# Tuning a minibinder against a TIM barrel

A lone tryptophan stands out among the arginines, glutamines and other mostly polar residues of this binding site. It belongs to a xylose isomerase-like TIM barrel from Clostridiaceae, the target of a 72-residue minibinder. The structures and binding effects below, however plausible, were computed rather than measured.

Target sequence: MNRDLIVINTLVFNSYVSKGFKQEQFFDFVSKLGVKKIEIRREYIKDFSSELQAISKASKETGIQVFYSVPRTIFVNNIVDKENLNKYLEEARAMNCKDVKLNIGDYENYKGNLKEDLSPFVDLKFNITVENDQTQQNGTYKNIIKFLNDCKAQNINIGYVYDIGNWYWVDENELDNAKRLKEFTRYIHLKDVKKTEDGNLTLPLDDGDIKWREILDILPKNIEVGLEYPCKDIYVVEAGVKKLLEY

Starting binder: MKITVKNLDNYAGEIVEWIFKNGVFDKDISKEEIAKIIEEFLKENGYEADDEDGVSDEFVKKFADYWRRYPR

The two are predicted to dock like this:
């Protein structure tokens, strides 16, 4: 695939993060891989004021574009969490980042005006997306398609991040859901998964049971694909990039 | 605001962010330790527990499952 579409999610550096490395320290390595896009995880940020600035600086110095992964929801207690949404978007702005991924949240019993509540955020020139996570609330086809269809019906510019592996935790099929959700998909989180006696394991590409090449064949072409799985070392990261370049 | 078993999915990500910020990264922590961490999170962030006497066993079990499988 085109090298310019490859994104490195910092989960691939989890072995370094656990040792106290900060995400701005990974930009030089991502650059050496020839990858032009990095996805920053909000949960890895300890000091926002210093780390957002350091990430912005590293992005400018390397020319690497920043994506922002936020493990928070748009809807909390059946309303749009406007105060926190504004916070996440200001954090993205501080990193010169336009691509912000969230989770849906508690939308099922939402009674507000969706266009009115979301327009202030989508009109700010961010690319806002929602992802299927590992929970029933945020990661099931039924809940995702309802929200995405409601947004489409009202011309609300929110897209979808297809996570290939998270379906395993909600007992849904990744191939079926790729076919169903491809028209909304703007970004792909790529990983492998294997069922074990002790539960599901997130794994590097080809180490599990997901036929990820067949899924990529169904999803839109010319959209970003992010590597998002724990890696024991940098050689696993390099191998993942090579597999995508050969796809 | 009260965090309950029913609404936990709205807050699970926030709890993980708080735990990581406080230097806890390992998935292999006991349910007793998870309960203590959750009670501390609720107090510091102005949330109410789901029970009069603190977090319920059901709440702890649900969050512990989320915590163990969270990609980190």
């Amino acid at each position: 695939m085109n090298r310019d579409l490859i994104v490195i999610n910092t989960l691939v550096f989890n072995s370094y993060v656990s040792k106290g490395f900060k995400q701005e320290q990974f930009f030089d390595f991502v650059s050496k891989l020839g990858v032009k896009k990095i996805e920053i995880r909000r949960e890895y940020i300890k000091d926002f004021s210093s780390e957002l600035q350091a990430i912005s600086k590293a992005s400018k110095e390397t020319g690497i574009q920043v994506f922002y992964s936020v493990p928070r929801t748009i809807f909390v207690n059946n309303i749009v969490d406007k105060e926190n949404l504004n916070k996440y978007l200001e954090e993205a702005r501080a990193m010169n980042c336009k691509d912000v991924k969230l989770n849906i949240g508690d939308y099922e019993n939402y009674k507000g005006n969706l266009k009115e509540d979301l327009s202030p955020f989508v009109d700010l020139k961010f690319n806002i997306t929602v992802e299927n996570d590992q929970t029933q609330q945020n990661g099931t086809y039924k809940n995702i398609i309802k929200f995405l269809n409601d947004c489409k019906a009202q011309n609300i510019n929110i897209g979808y991040v297809y996570d290939i592996g998270n379906w395993y935790w909600v007992d849904e099929n990744e191939l079926d859901n790729a076919k169903r959700l491809k028209e909304f998909t703007r970004y792909i989180h790529l990983k492998d998964v294997k069922k074990t006696e002790d539960g599901n394991l997130t794994l590097p590409l080809d180490d599990g049971d997901i036929k990820w090449r067949e899924i990529l064949d169904i999803l839109p072409k010319n959209i970003e694909v992010g590597l998002e799985y724990p890696c024991k070392d940098i050689y696993v990261v390099e191998a993942g990039v090579k597999k995508l370049l050969e796809y | 605001m009260k965090i309950t078993v029913k609404n936990l999915d709205n807050y699970a990500g926030e709890i993980v962010e708080w735990i990581f910020k406080n230097g806890v990264f390992d998935k292999d922590i006991s349910k007793e330790e998870i309960a203590k961490i959750i009670e501390e999170f609720l107090k510091e962030n102005g949330y109410e527990a789901d029970d009069e006497d603190g977090v319920s066993d059901e709440f702890v079990k649900k969050f512990a499952d989320y915590w163990r499988r969270y990609p980190r």

Each candidate was made from the best design so far, initially the starting binder. Both chains had a Pro71 and an Arg72; mutations always refer to the binder.

## Candidate 1

Tyr11 to Ser changed a first-helix residue touching target Val76 and Asn77. Pro71 to Glu and Arg72 to Lys altered the tail, whose backbone hydrogen-bonded to target Arg41 and Tyr44. Predicted binding was far weaker than the starting binder's. No reliable pose emerged, perhaps because two separate patches were disturbed.

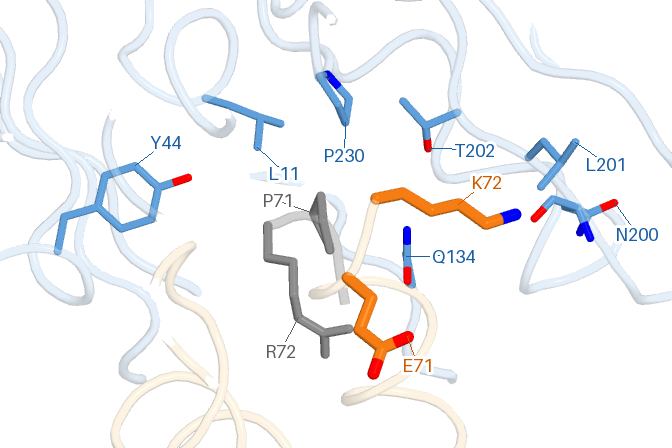
Arg72 to Lys and Pro71 to Glu overlaid on the earlier pose, with old side chains gray, new ones orange, and target residues including Leu11 and Tyr44 blue. Here and below, any dashes link polar atoms that lie close in one sampled model; the text goes by what most predictions agree on, which may be fewer bonds.

## Candidate 2

Asp9 to Leu and Arg72 to Tyr changed residues contacting target Gln137 and Tyr44, while Glu17 to Gln neutralized a first-helix acid bridging target Arg42 and Arg72. The modelled interaction was strongly disfavoured. The binder could not be placed confidently, plausibly because glutamine cannot form those salt bridges.

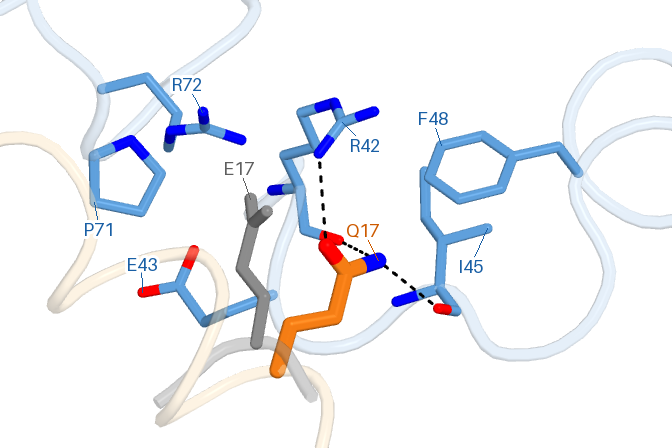
Glu17 to Gln beside target Arg42, Glu43 and Arg72.

## Candidate 3

Tyr11 to Ile, Glu17 to Trp and Tyr70 to Phe replaced the partners of target Val76, the arginine pair and Glu43, respectively. Together they were predicted to be highly detrimental. There was no trustworthy pose, and a bulky, neutral indole probably suited the arginines poorly.

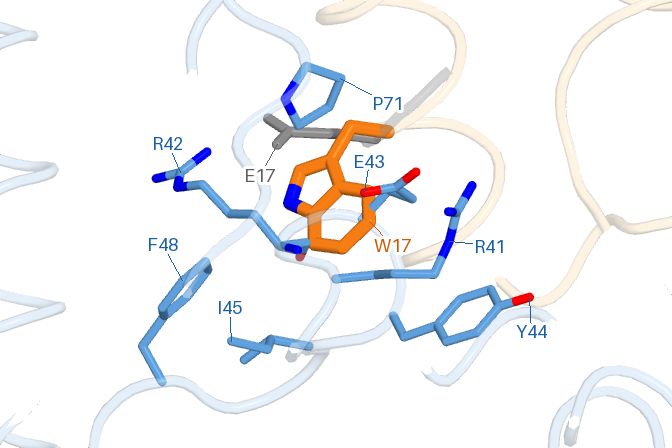
Glu17 to Trp overlaid on the earlier pose, near target Arg42 and Glu43.

## Candidate 4

Asn10 to Glu changed a first-helix residue resting against target Val76 and hydrogen-bonding to Gln137. Gly23 to Pro changed a loop residue grazing target Lys46. Computed affinity fell sharply, with no dependable complex. Either the longer, charged side chain or proline's restricted backbone could have been responsible.

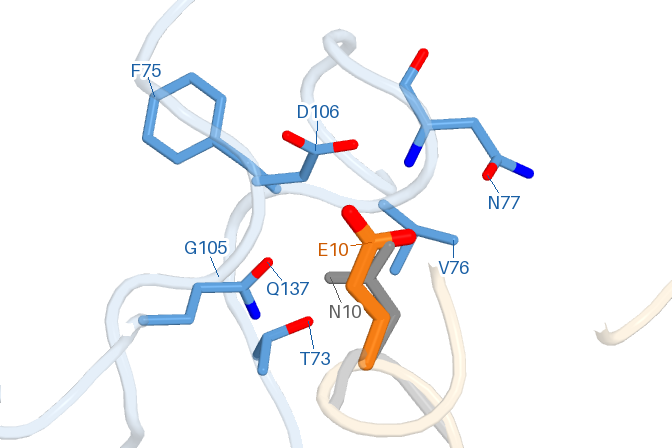
Asn10 to Glu overlaid on the earlier pose, near target Val76, Asp106 and Gln137.

## Candidate 5

Tyr11 to Leu, Glu14 to Lys and Tyr70 to Asp altered residues lying against target Val76, Arg72 and Glu43, respectively. They greatly reduced predicted binding. The pose was uncertain, but repulsion seemed plausible, with lysine introduced near an arginine and aspartate near a glutamate.

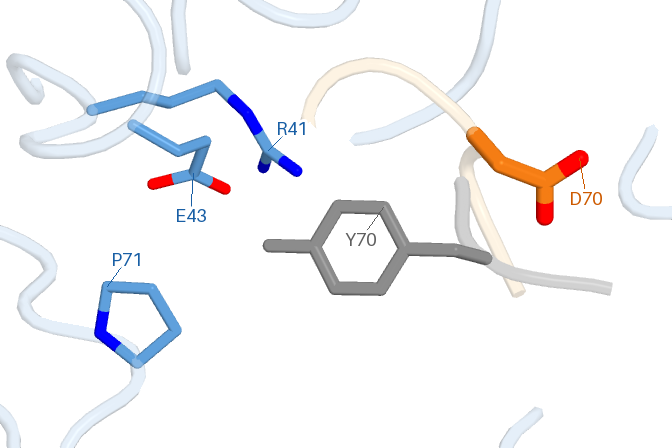
Tyr70 to Asp with target Arg41, Glu43 and Pro71.

## Candidate 6

Glu17 to Phe and Tyr70 to Glu replaced the acid at the target's arginine pair and the ring at its Glu43. The prediction placed this candidate far below the starting binder, without a convincing pose. Negative charge had probably moved from a welcoming spot to a repulsive one.

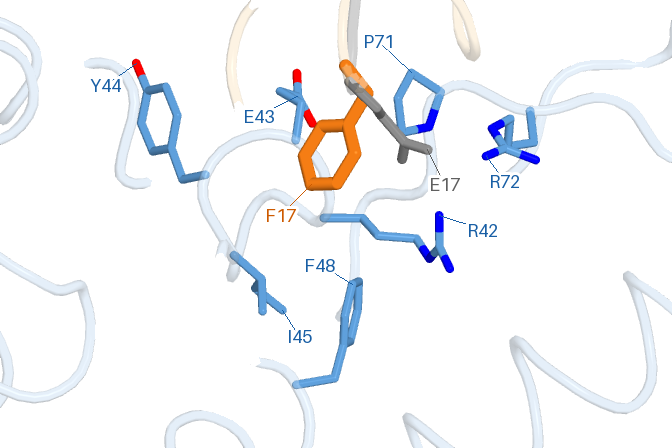
Glu17 to Phe overlaid on the earlier pose, near target Arg42 and Arg72.

## Candidate 7

Tyr11 to Gln removed the ring on target Val76, and Phe25 to Tyr added a hydroxyl to a loop residue touching target Val17, Ser18 and Tyr44. Modelled binding was much weaker. Gln11 made no lasting contact, Tyr25 lost target Tyr44, and binder Asn10 slipped off Val76. The Tyr11 ring may have helped seat its neighbour.

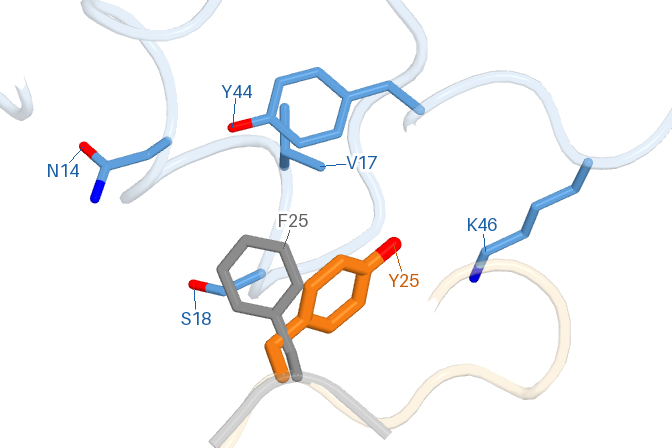
Phe25 to Tyr with target Val17, Ser18 and Tyr44.

## Candidate 8

Trp18 to Met changed a first-helix residue with no consistent target contact, while Pro71 to Met changed the backbone partner of target Arg41. The computed interaction was heavily disfavoured, and no clear pose remained. Tryptophan may have supported the binder's fold, and proline the shape of its tail.

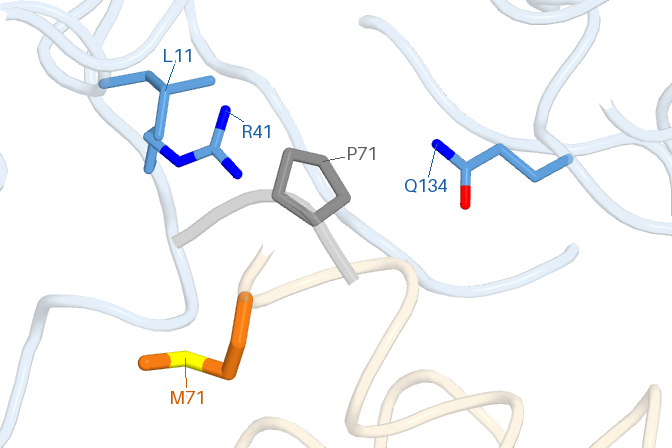
Pro71 to Met overlaid on the earlier pose, near target Leu11, Arg41 and Gln134.

## Candidate 9

Glu14 to Asp shortened the acid beside target Arg72, and Arg72 to Met altered the tail at target Tyr44. Arg69 to Ile replaced a third-helix residue that lay against target Trp169 and hydrogen-bonded to Gln134's backbone. The set was expected to harm binding severely. No reliable pose emerged; losing arginine's reach and hydrogen bonding may have contributed.

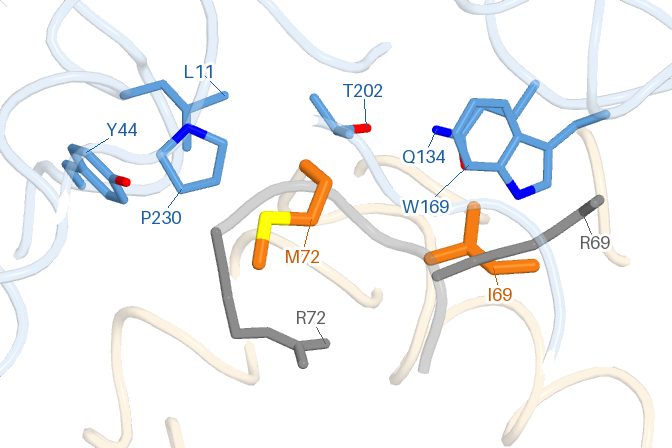
Arg72 to Met and Arg69 to Ile overlaid on the earlier pose, near target Tyr44, Gln134 and Trp169.

## Candidate 10

Tyr11 to Ser and Glu14 to Gly trimmed side chains touching target Val76, Asn77 and Arg72. Predicted affinity dropped. Ser11 held no stable contact, Gly14 only brushed target Arg72, and binder Tyr70 lost its packing against target Glu43. The small replacements probably could not span the gap, and glycine may have loosened the helix.

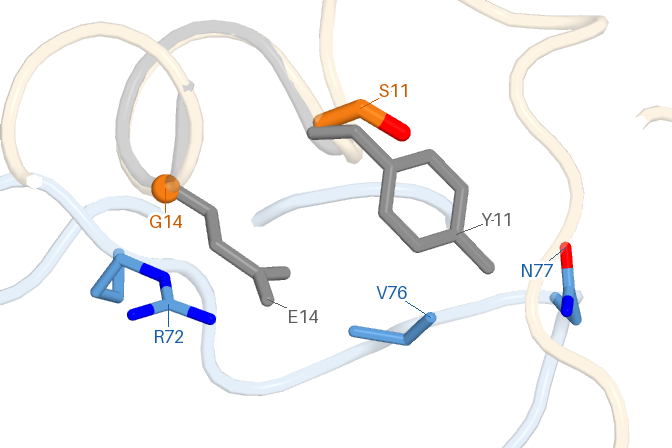
Glu14 to Gly and Tyr11 to Ser with target Arg72, Val76 and Asn77.

## Candidate 11

Asp9 to Asn, Tyr11 to Val and Phe25 to Leu changed residues at target Gln137, Val76 and the Val17 patch, respectively. They reduced modelled binding. Asn9 merely skimmed the surface, while Val11 and Leu25 lost steady contact. Binder Glu14 gained a salt bridge to target Arg72, apparently too little to offset the lost packing.

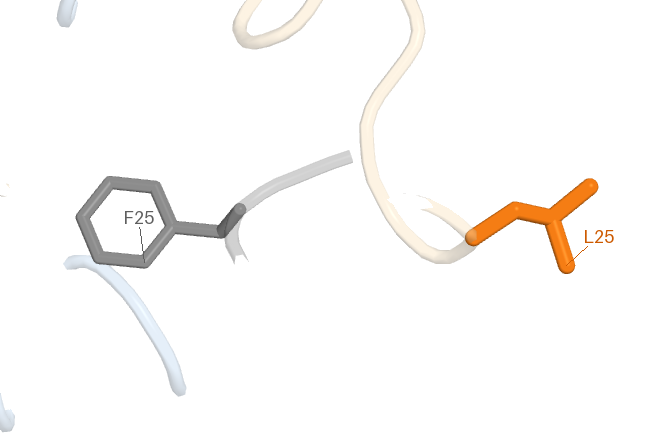
Phe25 to Leu, with the old binder overlaid on the new pose and no target residue close enough to draw.

## Candidate 12

Asn10 to His changed the contact with target Val76 and Gln137, and Glu17 to Gln again neutralized the partner of the target's arginine pair. The candidate ranked far below the starting binder in predicted binding. Its pose was unresolved, with the missing salt bridges again a likely factor.

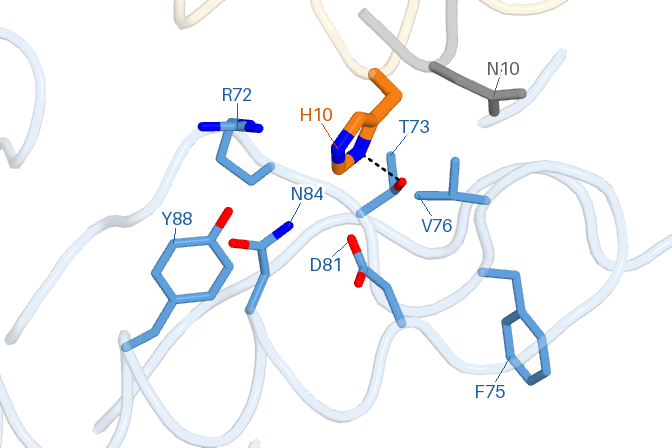
Asn10 to His with target Thr73, Phe75 and Val76.

## Candidate 13

Asn10 to Thr, Phe25 to Tyr and Tyr70 to Phe altered contacts with target Val76 and Gln137, the Val17 patch, and Glu43, respectively. Predicted binding was stronger, making this the best design so far, and all three mutations were carried forward.

Thr10 stayed against target Val76 and hydrogen-bonded to Gln137 through both backbone and side chain. Phe70 gave up a hydrogen bond but lay against target Glu43 and Pro71, while Tyr25 kept only target Val17. Binder Asp9 gained a hydrogen bond to target Gln137's backbone and binder Arg69 settled against target Gln134, though Tyr11 lost its bond to target Asn77. The richer network around Gln137 may explain the gain, but no mutation was tested alone.

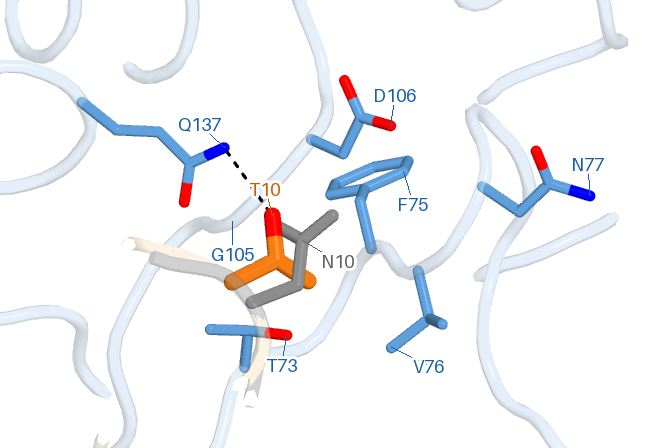
Asn10 to Thr with target Val76, Asn77 and Gln137.

## Candidate 14

Gly13 to Glu added a side chain where the first helix grazed target Pro71 and Arg72, and Tyr25 to Thr removed the ring on target Val17. The modelled interaction was strongly disfavoured relative to candidate 13. No credible pose emerged; glycine may have let the helix approach closely.

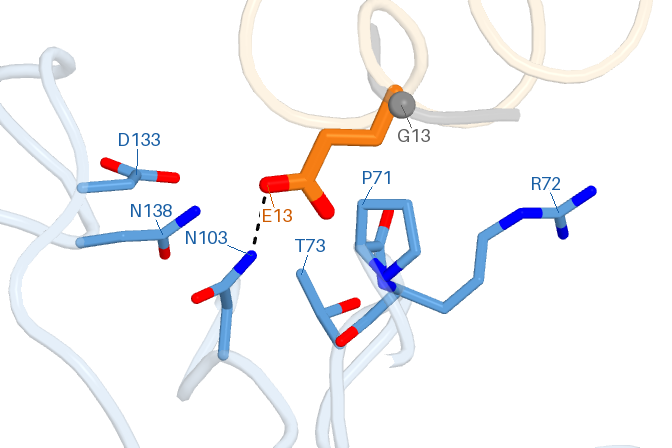
Gly13 to Glu with target Pro71, Arg72 and Thr73.

## Candidate 15

Gly13 to Lys put the opposite charge beside target Pro71. Arg69 to Ser shortened the partner of target Gln134 and Trp169, and Arg72 to Ala trimmed a residue brushing target Leu11, Asn14 and Tyr44. The combination was predicted to be very damaging, and the pose was uncertain. Crowding at position 13 would fit both charges tried, though losing Arg69 could also have mattered.

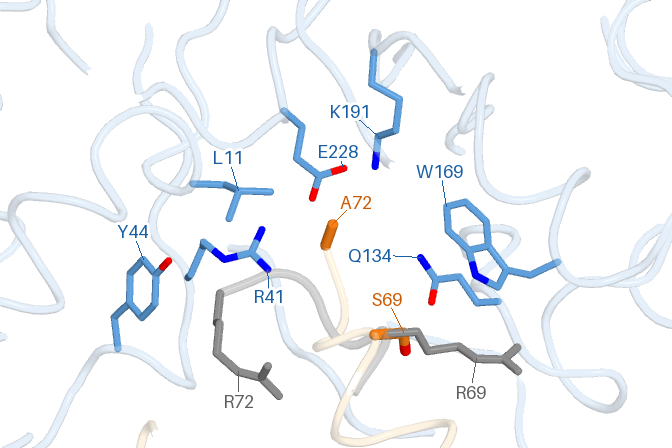
Arg72 to Ala and Arg69 to Ser overlaid on the earlier pose, near target Tyr44, Gln134 and Trp169.

## Candidate 16

Asp9 to Thr, Glu14 to Tyr and Arg72 to Asn changed residues at target Thr135 and Gln137, Arg72, and (lightly) Tyr44, respectively. Computed affinity declined. Tyr14 and Asn72 hydrogen-bonded to target Asp81 and Tyr44, and binder Tyr11 and Arg69 gained bonds too. However, Thr9 and Thr10 each lost one to target Gln137, suggesting that the location of hydrogen bonds mattered more than their number.

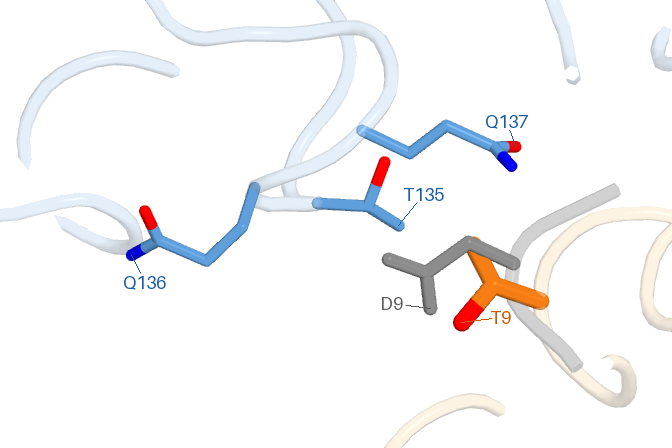
Asp9 to Thr with target Thr135, Gln136 and Gln137.

## Candidate 17

Ile19 to Met and Ile38 to Leu changed residues in the first and second helices, neither in regular contact with the target. They boosted predicted binding, and both were kept in the new best design so far. Neither replacement engaged the target, so contacts did not explain the gain; better packing within the binder was one possibility.

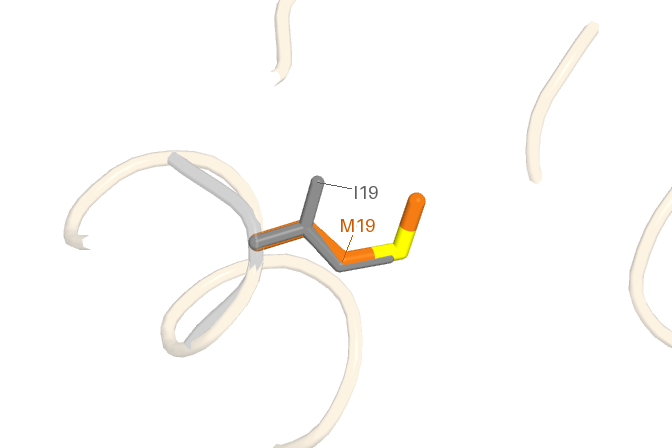
Ile19 to Met, with no target residue close enough to draw.

## Candidate 18

Glu17 to Asp shortened the acid that bridged target Arg42 and Arg72 while sitting near the like-charged Glu43. Phe20 to Arg replaced a first-helix ring against target Glu43 and Tyr44. The prediction put this pair far below candidate 17, with no reliable pose. Aspartate may have fallen short of the arginines, or the ring's packing may have been missed.

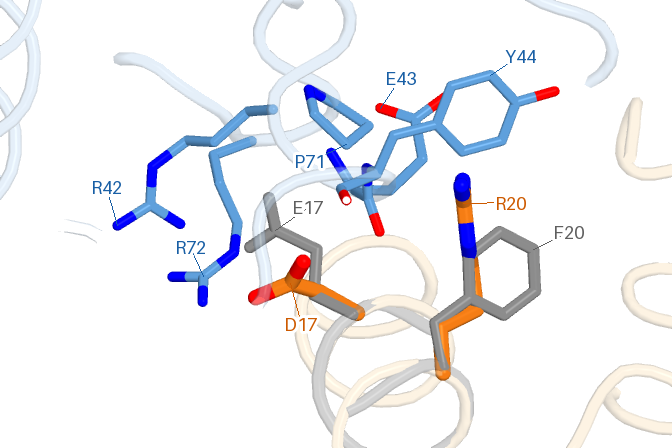
Glu17 to Asp and Phe20 to Arg overlaid on the earlier pose, near target Arg42, Tyr44 and Arg72.

## What this target wants

Candidate 17 was the best overall, with far better predicted binding than the start. It carried Asn10 to Thr, Ile19 to Met, Phe25 to Tyr, Ile38 to Leu and Tyr70 to Phe.

Final binder: MKITVKNLDTYAGEIVEWMFKNGVYDKDISKEEIAKILEEFLKENGYEADDEDGVSDEFVKKFADYWRRFPR

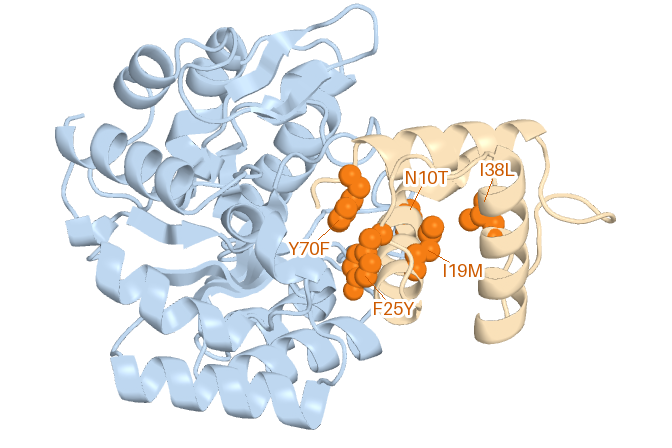
The final complex, with the target pale blue, the binder pale orange and side chains that differ from the start as orange spheres.

Because mutations always came in groups, each position's preference is an inference. Along the binder's first helix, the predictions favoured Asp9 and Thr10 hydrogen-bonding to target Gln137, a tyrosine at 11 against target Val76, and glycine at 13. They also favoured Glu14 beside target Arg72, Glu17 bridging target Arg42 and Arg72, and Phe20 against target Glu43 and Tyr44.

At the binder's far end, they favoured Arg69 against target Trp169, an aromatic ring at 70 beside target Glu43, and Pro71 presenting its backbone to target Arg41. Away from the interface, they preferred Met19 and Leu38 as a pair. They argued against neutralizing or shortening Glu17, adding bulk at 13, removing the rings at 11, 20 or 25, and placing an acid at 70.